Shaping a minibinder against allophycocyanin-B

The surface this binder covers on bacterial allophycocyanin-B is mostly helical, with charged side chains set among a tryptophan, a methionine and several other hydrophobic residues. All structures and binding effects here are model predictions, so experiments could tell a different story.

Target sequence: MSIIIKSIVNADREARYLNAGELRAIQEFYENGVSRLNFAVTLTENEKTIVEKASLKFWERCPNTPSNSGNRMYRNSCLRDQSWYIRLITYALVVGDVEPLAEIGTIGVKEMYDSLEIPLPNLVEAIRCLKEVSLDLFTLEDAAEVAPYFDYLIQSLMP

Starting binder: QGAYNPSLSIHKIVNAYRYEGLSKEEARKRASEVADEMYKNLSPKIRRKAKKVFLESFERVLNR

Backbone model:
């Protein structure tokens, strides 16, 4: 839920108008919005390269993962998931909130992996590789603005 | 790993219901078929467990 919607929900629950602090926070959110859109465009335009580089980095770190076994179905599923998570990150940047990651990106993942006793660390590491390659496209200052969205997703999937 | 990850598959089916004219009954049928295919290479006991988790997660999102 964006800071705008959160502020409105909080005010409505208390039957009040938005206060000065809430309005100042929303103003800052708007002022930062152009940068977030530019970050989303950068990730979007580079998605193919990001996924190619991130998957190679992932397979170097986790050489025994099924997606590196020579099985094309497992390989293609991994690449599809990497592309999926980049797209979700761009949605979260556009909104300026982790809600797209929280509501969509983790549907049933922990429950399924727990149920099947499949270790989540390989998926988490794949997303860490995705983060590293993605952040290399940005200055240190801009990377600090993008990193929290990747970090939310990583933290959400960690055991 | 990605072969068993349910999130994208569930999201696609729910979107078909919400935005593309699929009925709720058709969405449930599709979810059952997708789960059968996605987990088909697991042992019979484990397939039933995975399908249960998939469909429970699907229903939670469908009914939001």
């Amino acid at each position: 839920m964006s800071i705008i919607i959160k502020s409105i929900v909080n005010a409505d629950r208390e039957a009040r108008y938005l206060n000065a602090g809430e309005l100042r926070a929303i103003q800052e959110f708007y002022e930062n919005g152009v940068s977030r859109l530019n970050f989303a465009v950068t990730l979007t335009e580079n998605e193919k390269t990001i996924v190619e580089k991130a998957s190679l980095k992932f397979w170097e770190r986790c050489p025994n993962t099924p997606s590196n076994s020579g099985n094309r179905m497992y390989r293609n599923s991994c690449l599809r998931d990497q592309s999926w998570y980049i797209r979700l990150i761009t949605y979260a940047l556009v909104v300026g909130d982790v809600e797209p990651l929280a509501e969509i990106g983790t549907i049933g993942v922990k429950e399924m992996y727990d149920s099947l006793e499949i270790p989540l660390p390989n998926l988490v590491e794949a997303i860490r590789c995705l983060k590293e390659v993605s952040l290399d496209l940005f200055t240190l200052e801009d990377a600090a603005e993008v990193a929290p969205y990747f970090d939310y997703l990583i933290q959400s999937l960690m055991p | 790993q990605g072969a068993y990850n349910p999130s994208l598959s569930i999201h696609k089916i729910v979107n078909a219901y919400r935005y593309e004219g699929l009925s709720k009954e058709e969405a449930r049928k599709r979810a059952s078929e997708v789960a059968d295919e996605m987990y088909k290479n697991l042992s019979p006991k484990i397939r039933r467990k995975a399908k249960k988790v998939f469909l429970e997660s699907f229903e939670r999102v469908l009914n939001r």

The binder has three helices and 64 residues, so any higher number belongs to the target. Its N-terminus and first helix lie near the target's Arg80, Asp81 and Trp84, while its third helix crosses Ile107, Met112 and Ser115. Each mutant is made from the running best and compared with it.

What is the predicted binding consequence of G2K/P6F? Improvement. The binder's Phe6 meets the target's Gly108, Val109 and Met112, as proline did, but offers more hydrophobic surface. Lys2 reaches Met112 and Ile118, and the backbone hydrogen bond at this position moves from Arg80 to Asp81. The binder shifts, bringing the backbone of Ala3 and Tyr4 to Asp81 too. Either mutation could be responsible, and both carry forward.

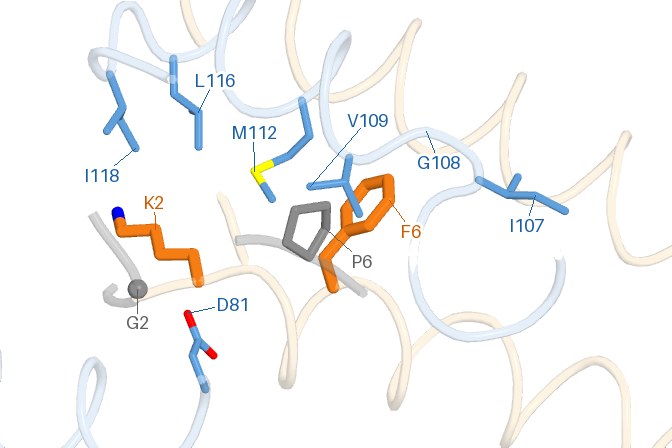
G2K/P6F near the target's Asp81, Met112 and Ile118, with old side chains gray, new ones orange and target residues blue. In every panel, a dashed line is a polar contact in that particular model; the text follows the consensus of the predictions, so the two can differ.

Is the H11G/L42F mutant expected to hold the target as well as the running best? No, it holds less well. In the first helix, glycine gives up His11's hydrogen bond to the target's Glu103 backbone and its contact with Ile104, and may also loosen the helix. Phe42, in a binder loop, makes fuller contact with Leu116, apparently too little to compensate.

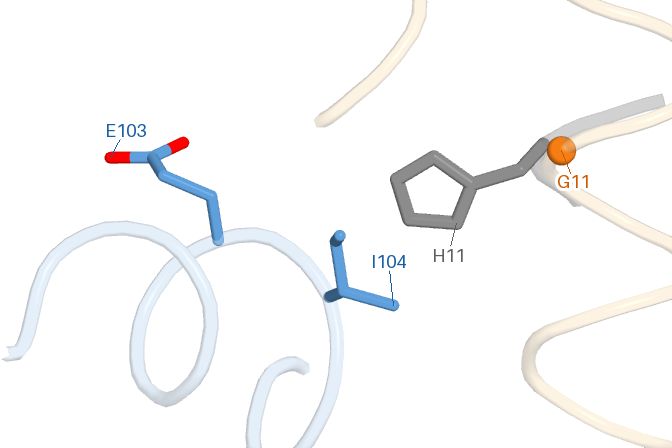
H11G beside the target's Glu103 and Ile104.

What happens to predicted affinity when L42K/A50G/V53L is introduced? It falls sharply, and the binder cannot be placed reliably. In the running best, Val53 of the third helix rests against the target's Glu111, Met112 and Ser115, while Leu42 and Ala50 graze Leu116. Crowding by leucine, a charge beside a hydrophobic residue and a helix weakened by glycine are all possible causes.

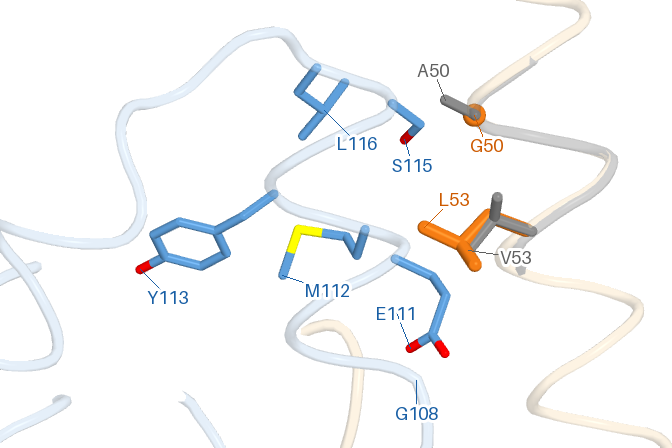
A50G and V53L overlaid on the earlier pose, near the target's Glu111, Met112, Ser115 and Leu116.

Does Q1N/H11V leave the computed affinity intact? No, it drops steeply, and no dependable bound structure emerges. The binder's Gln1 bonds to the target's Asp81 and Tyr113 through its backbone, which asparagine could in principle also do. Valine, however, cannot replace His11's side-chain hydrogen bond to Glu103, making it a plausible but unproven culprit.

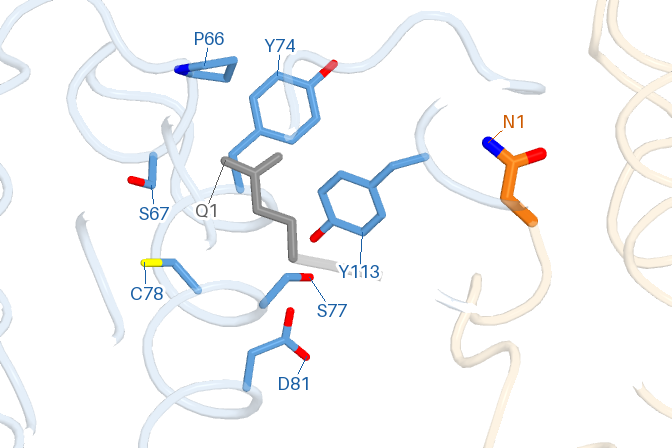
Q1N overlaid on the earlier pose, near the target's Tyr74, Asp81 and Tyr113.

What does K2G/R60Q bring to modelled binding? Improvement. Restoring the binder's Gly2 gives up lysine's contacts with Met112 and Ile118, and its backbone now bonds to the target's Ser77 instead of Asp81. Glycine's flexibility may suit this loop. In the third helix, Gln60 lies against Ile107 as arginine did, without bringing a charge to that hydrophobic side chain. Both mutations enter the running best, their shares of the gain unknown.

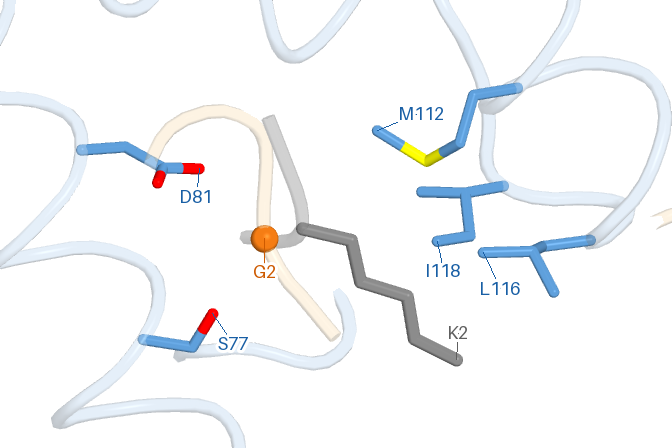
K2G near the target's Ser77, Asp81, Met112 and Ile118.

With S7R/V53L/R64M, is the binder predicted to hold on as well as before? No, far less well, and its position becomes uncertain. The binder's small Ser7 sits against the target's Trp84 and bonds to the Ile104 backbone, where arginine may not fit. Methionine cannot keep Arg64's salt bridge to Glu103, and Leu53 adds bulk near Met112. Any of these could contribute.

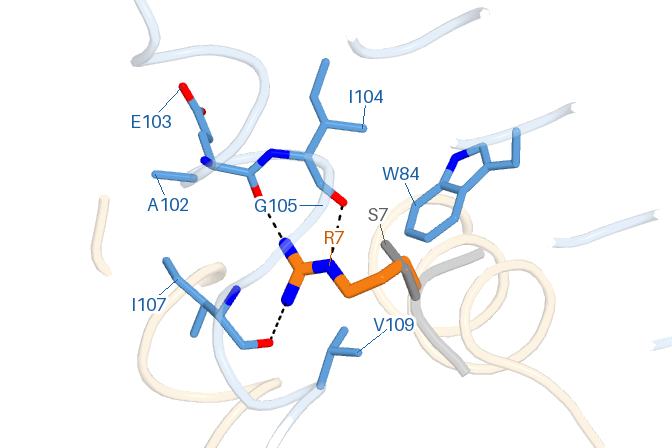
S7R near the target's Trp84, Ile104 and Ile107.

How does computed affinity respond to K49A/A50L? It falls a long way. In the third helix, Leu50 presses against the target's Met112, Ser115 and Leu116, where alanine made only glancing contact, while Ala49 loses most of lysine's contact with Ser115. The binder's Tyr39 and Ile46 also leave Leu116, suggesting that the larger residue at position 50 displaces its neighbors.

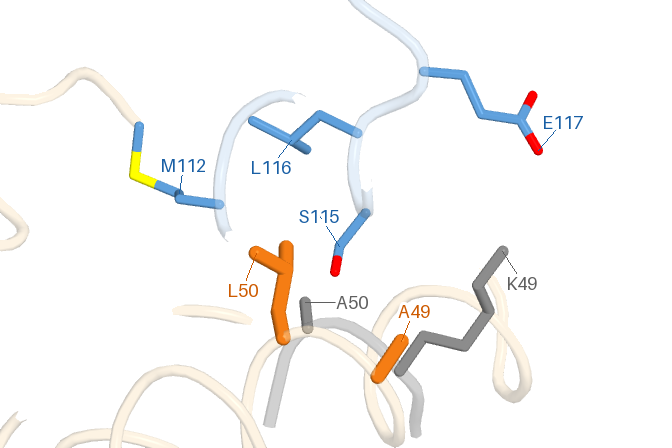
K49A/A50L beside the target's Met112, Ser115 and Leu116.

Is predicted affinity intact after L8F/R64Q? Yes, it is about the same. Neither leucine nor phenylalanine at position 8 of the first helix keeps a steady contact with the target. At the binder's C-terminus, Gln64 loses the salt bridge to Glu103 and only brushes Ile107. New contacts elsewhere, including Tyr39 and Ala50 with the target's Met112, may offset that. The running best is unchanged.

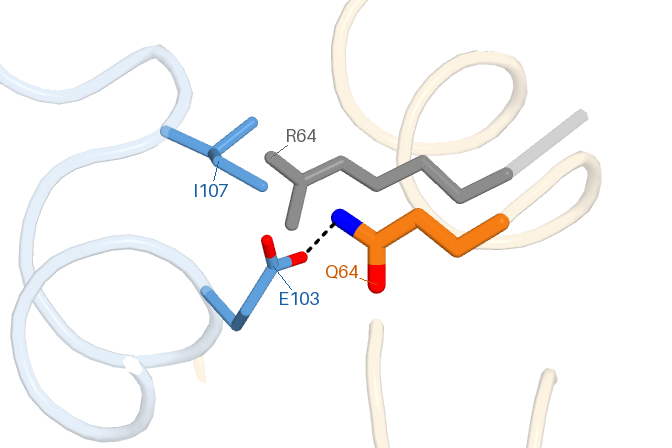
R64Q beside the target's Glu103 and Ile107.

What verdict describes the modelled effect of Q60T/V61L on binding? Decline. The binder's Gln60 and Val61 both rest on the target's Ile107 at the end of the third helix, whereas threonine and leucine only skim it. Since leucine is larger than valine yet makes less contact, shape seems to matter more than bulk here.

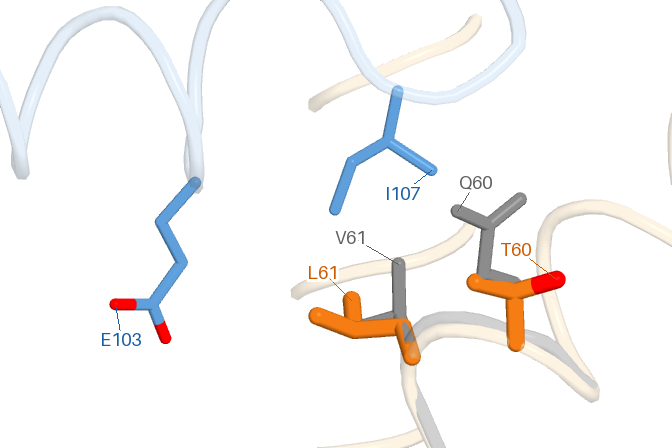
Q60T/V61L beside the target's Glu103 and Ile107.

Should we expect G2K/V61I/R64Q to grip the target as well as the running best? No, its predicted grip is much weaker. The binder's Lys2 again reaches Met112 and Ile118, trading the backbone bond to Ser77 for one to Asp81. Ile61 keeps valine's contact with Ile107, and Gln64 loses the Glu103 salt bridge. Because R64Q is tolerated alongside L8F, suspicion falls more on the other two mutations.

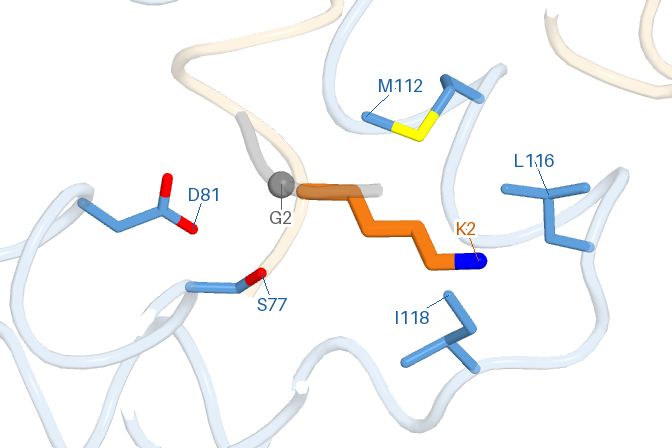
G2K near the target's Ser77, Asp81, Met112 and Ile118.

What becomes of modelled affinity with Y4R/A50S? It falls heavily, leaving no trustworthy placement. In the first helix, Tyr4 lays its ring against the target's Arg80 and Trp84. Arginine would remove that ring and put one positive charge beside another. Ser50 would add a polar group near Leu116, which could also cost something.

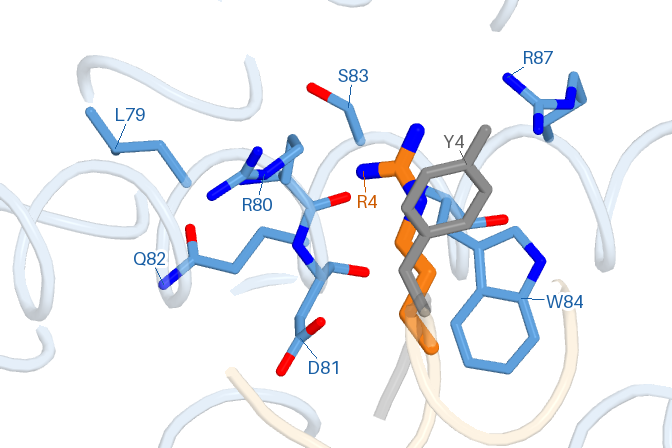
Y4R overlaid on the earlier pose, near the target's Arg80, Asp81 and Trp84.

Does F6H/L42P preserve the expected affinity? No, it drops greatly, and the bound arrangement is unresolved. Histidine is smaller and more polar than the binder's Phe6, so it probably suits the target's Gly108 and Met112 less well. Leu42 has little contact with Leu116, but proline could distort the loop leading into the binder's third helix.

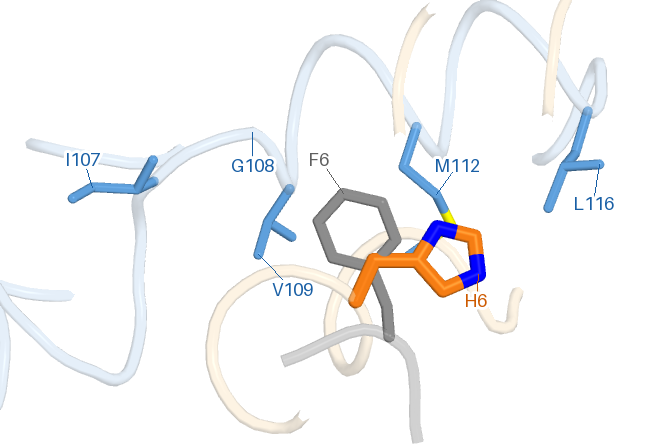
F6H overlaid on the earlier pose, near the target's Gly108, Val109 and Met112.

In brief, what is the predicted consequence of G2K/M38L/R64Q for binding? A large decline. The binder's Lys2 loses glycine's bond to Ser77 and makes only faint contacts in return, while Gln64 gives up the salt bridge. Position 38, in the second helix, has no lasting target contact before or after. Lysine's poor showing suggests that Phe6 drives the earlier G2K/P6F gain, although no mutant isolates either change.

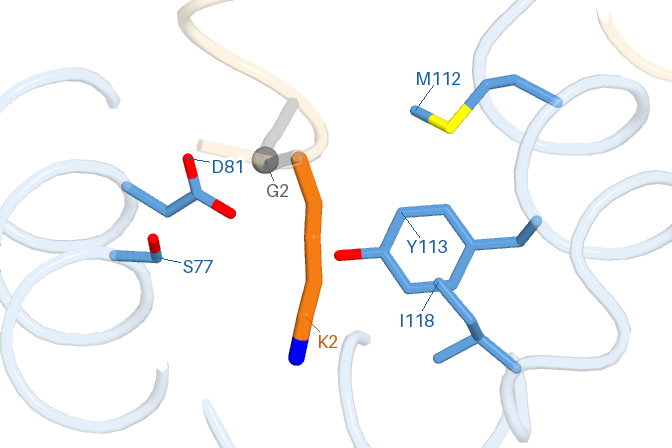
G2K near the target's Ser77, Asp81, Met112 and Tyr113.

Does N5E/L8F/R64Q hold the target as well as before in the model? Yes, and even better. In the first helix, Asn5 hardly reaches the target's Arg80, but Glu5 forms a salt bridge with it, despite the like charge of nearby Asp81. Phe8 still has no steady contact, and Gln64 replaces the salt bridge to Glu103 with a hydrogen bond. Since L8F/R64Q alone changes little, N5E appears to supply the gain. All three carry forward.

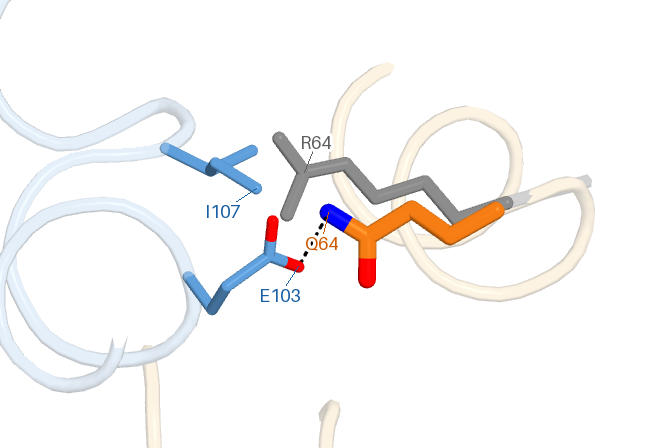
R64Q with the target's Glu103 and Ile107.

Where does predicted affinity go with E5F/Y39F? Sharply down. The binder's Phe5 can lean on the target's Arg80 but cannot pair with its charge. Gln1 also loses its contact with Tyr74 and its backbone bonds to Asp81 and Tyr113, gaining one to Ser77. Phe39 keeps tyrosine's contact with Leu116, so position 5 is the likelier cause.

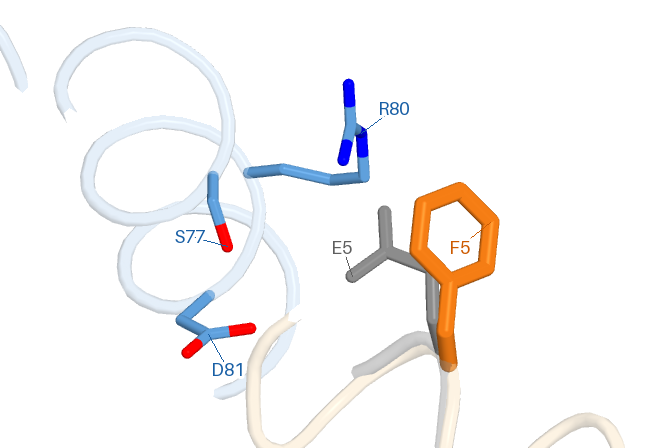
E5F beside the target's Ser77, Arg80 and Asp81.

Does computed affinity stay intact with S7N/L42G? No, it drops substantially. The binder's Asn7 keeps serine's contact with Trp84 and its bond to the Ile104 backbone, and adds packing against Ile104, so its own contacts do not explain the loss. Gly42 gives up a light touch on Leu116 and may loosen its loop. Gln1 again loses Tyr74, Asp81 and Tyr113, hinting at a disturbed N-terminus.

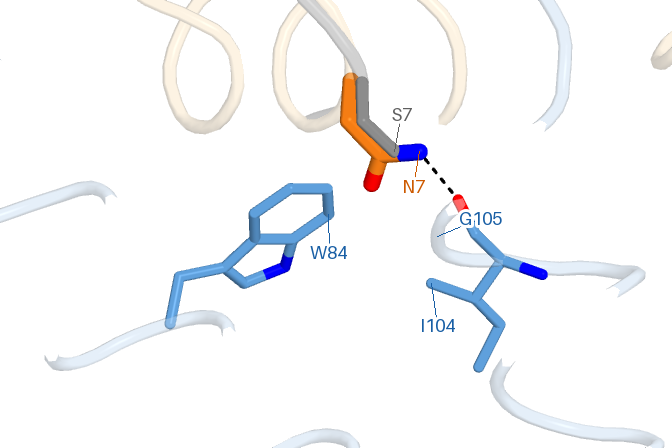
S7N beside the target's Trp84, Ile104 and Gly105.

The best design overall is the one produced by N5E/L8F/R64Q. It differs from the start by N5E/P6F/L8F/R60Q/R64Q and is predicted to bind far better, with a confidently modelled interface.

Final binder: QGAYEFSFSIHKIVNAYRYEGLSKEEARKRASEVADEMYKNLSPKIRRKAKKVFLESFEQVLNQ

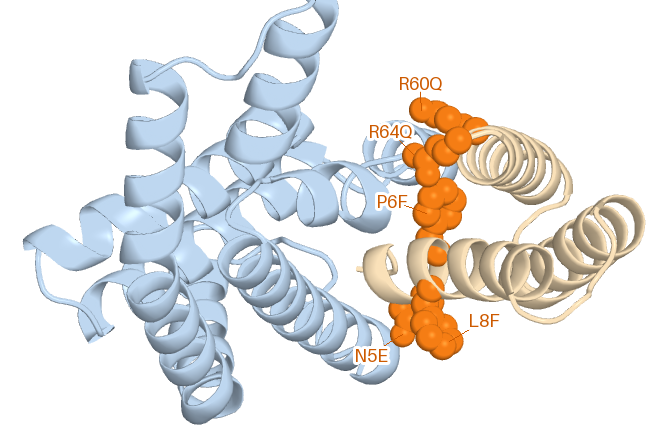
The final complex, with the target pale blue, the binder pale orange and side chains that differ from the start as orange spheres.

The predictions favor a binder whose first few residues offer their backbone to the target's Asp81, Ser77 and Tyr113, with glycine rather than lysine at position 2. Along the first helix they favor aromatic Tyr4 against Arg80 and Trp84, acidic Glu5 paired with Arg80, hydrophobic Phe6 over Gly108 and Met112, small polar Ser7 beside Trp84, and His11 bonding to the Glu103 backbone. Glu5 has the most direct support, while the other preferences are inferred from combined mutations.

Farther along the binder, they favor Tyr39 and Ile46 against the target's Leu116, positive Lys49 by Asp114 and Ser115, compact Ala50 and Val53, and Gln60 and Val61 fitted around Ile107. Positions 8 and 64 look more forgiving. The changes to avoid, on these predictions, are extra bulk at 7, 50 or 53, positive charge at 2, 4 or 7, loss of the histidine at 11, and glycine or proline at 42.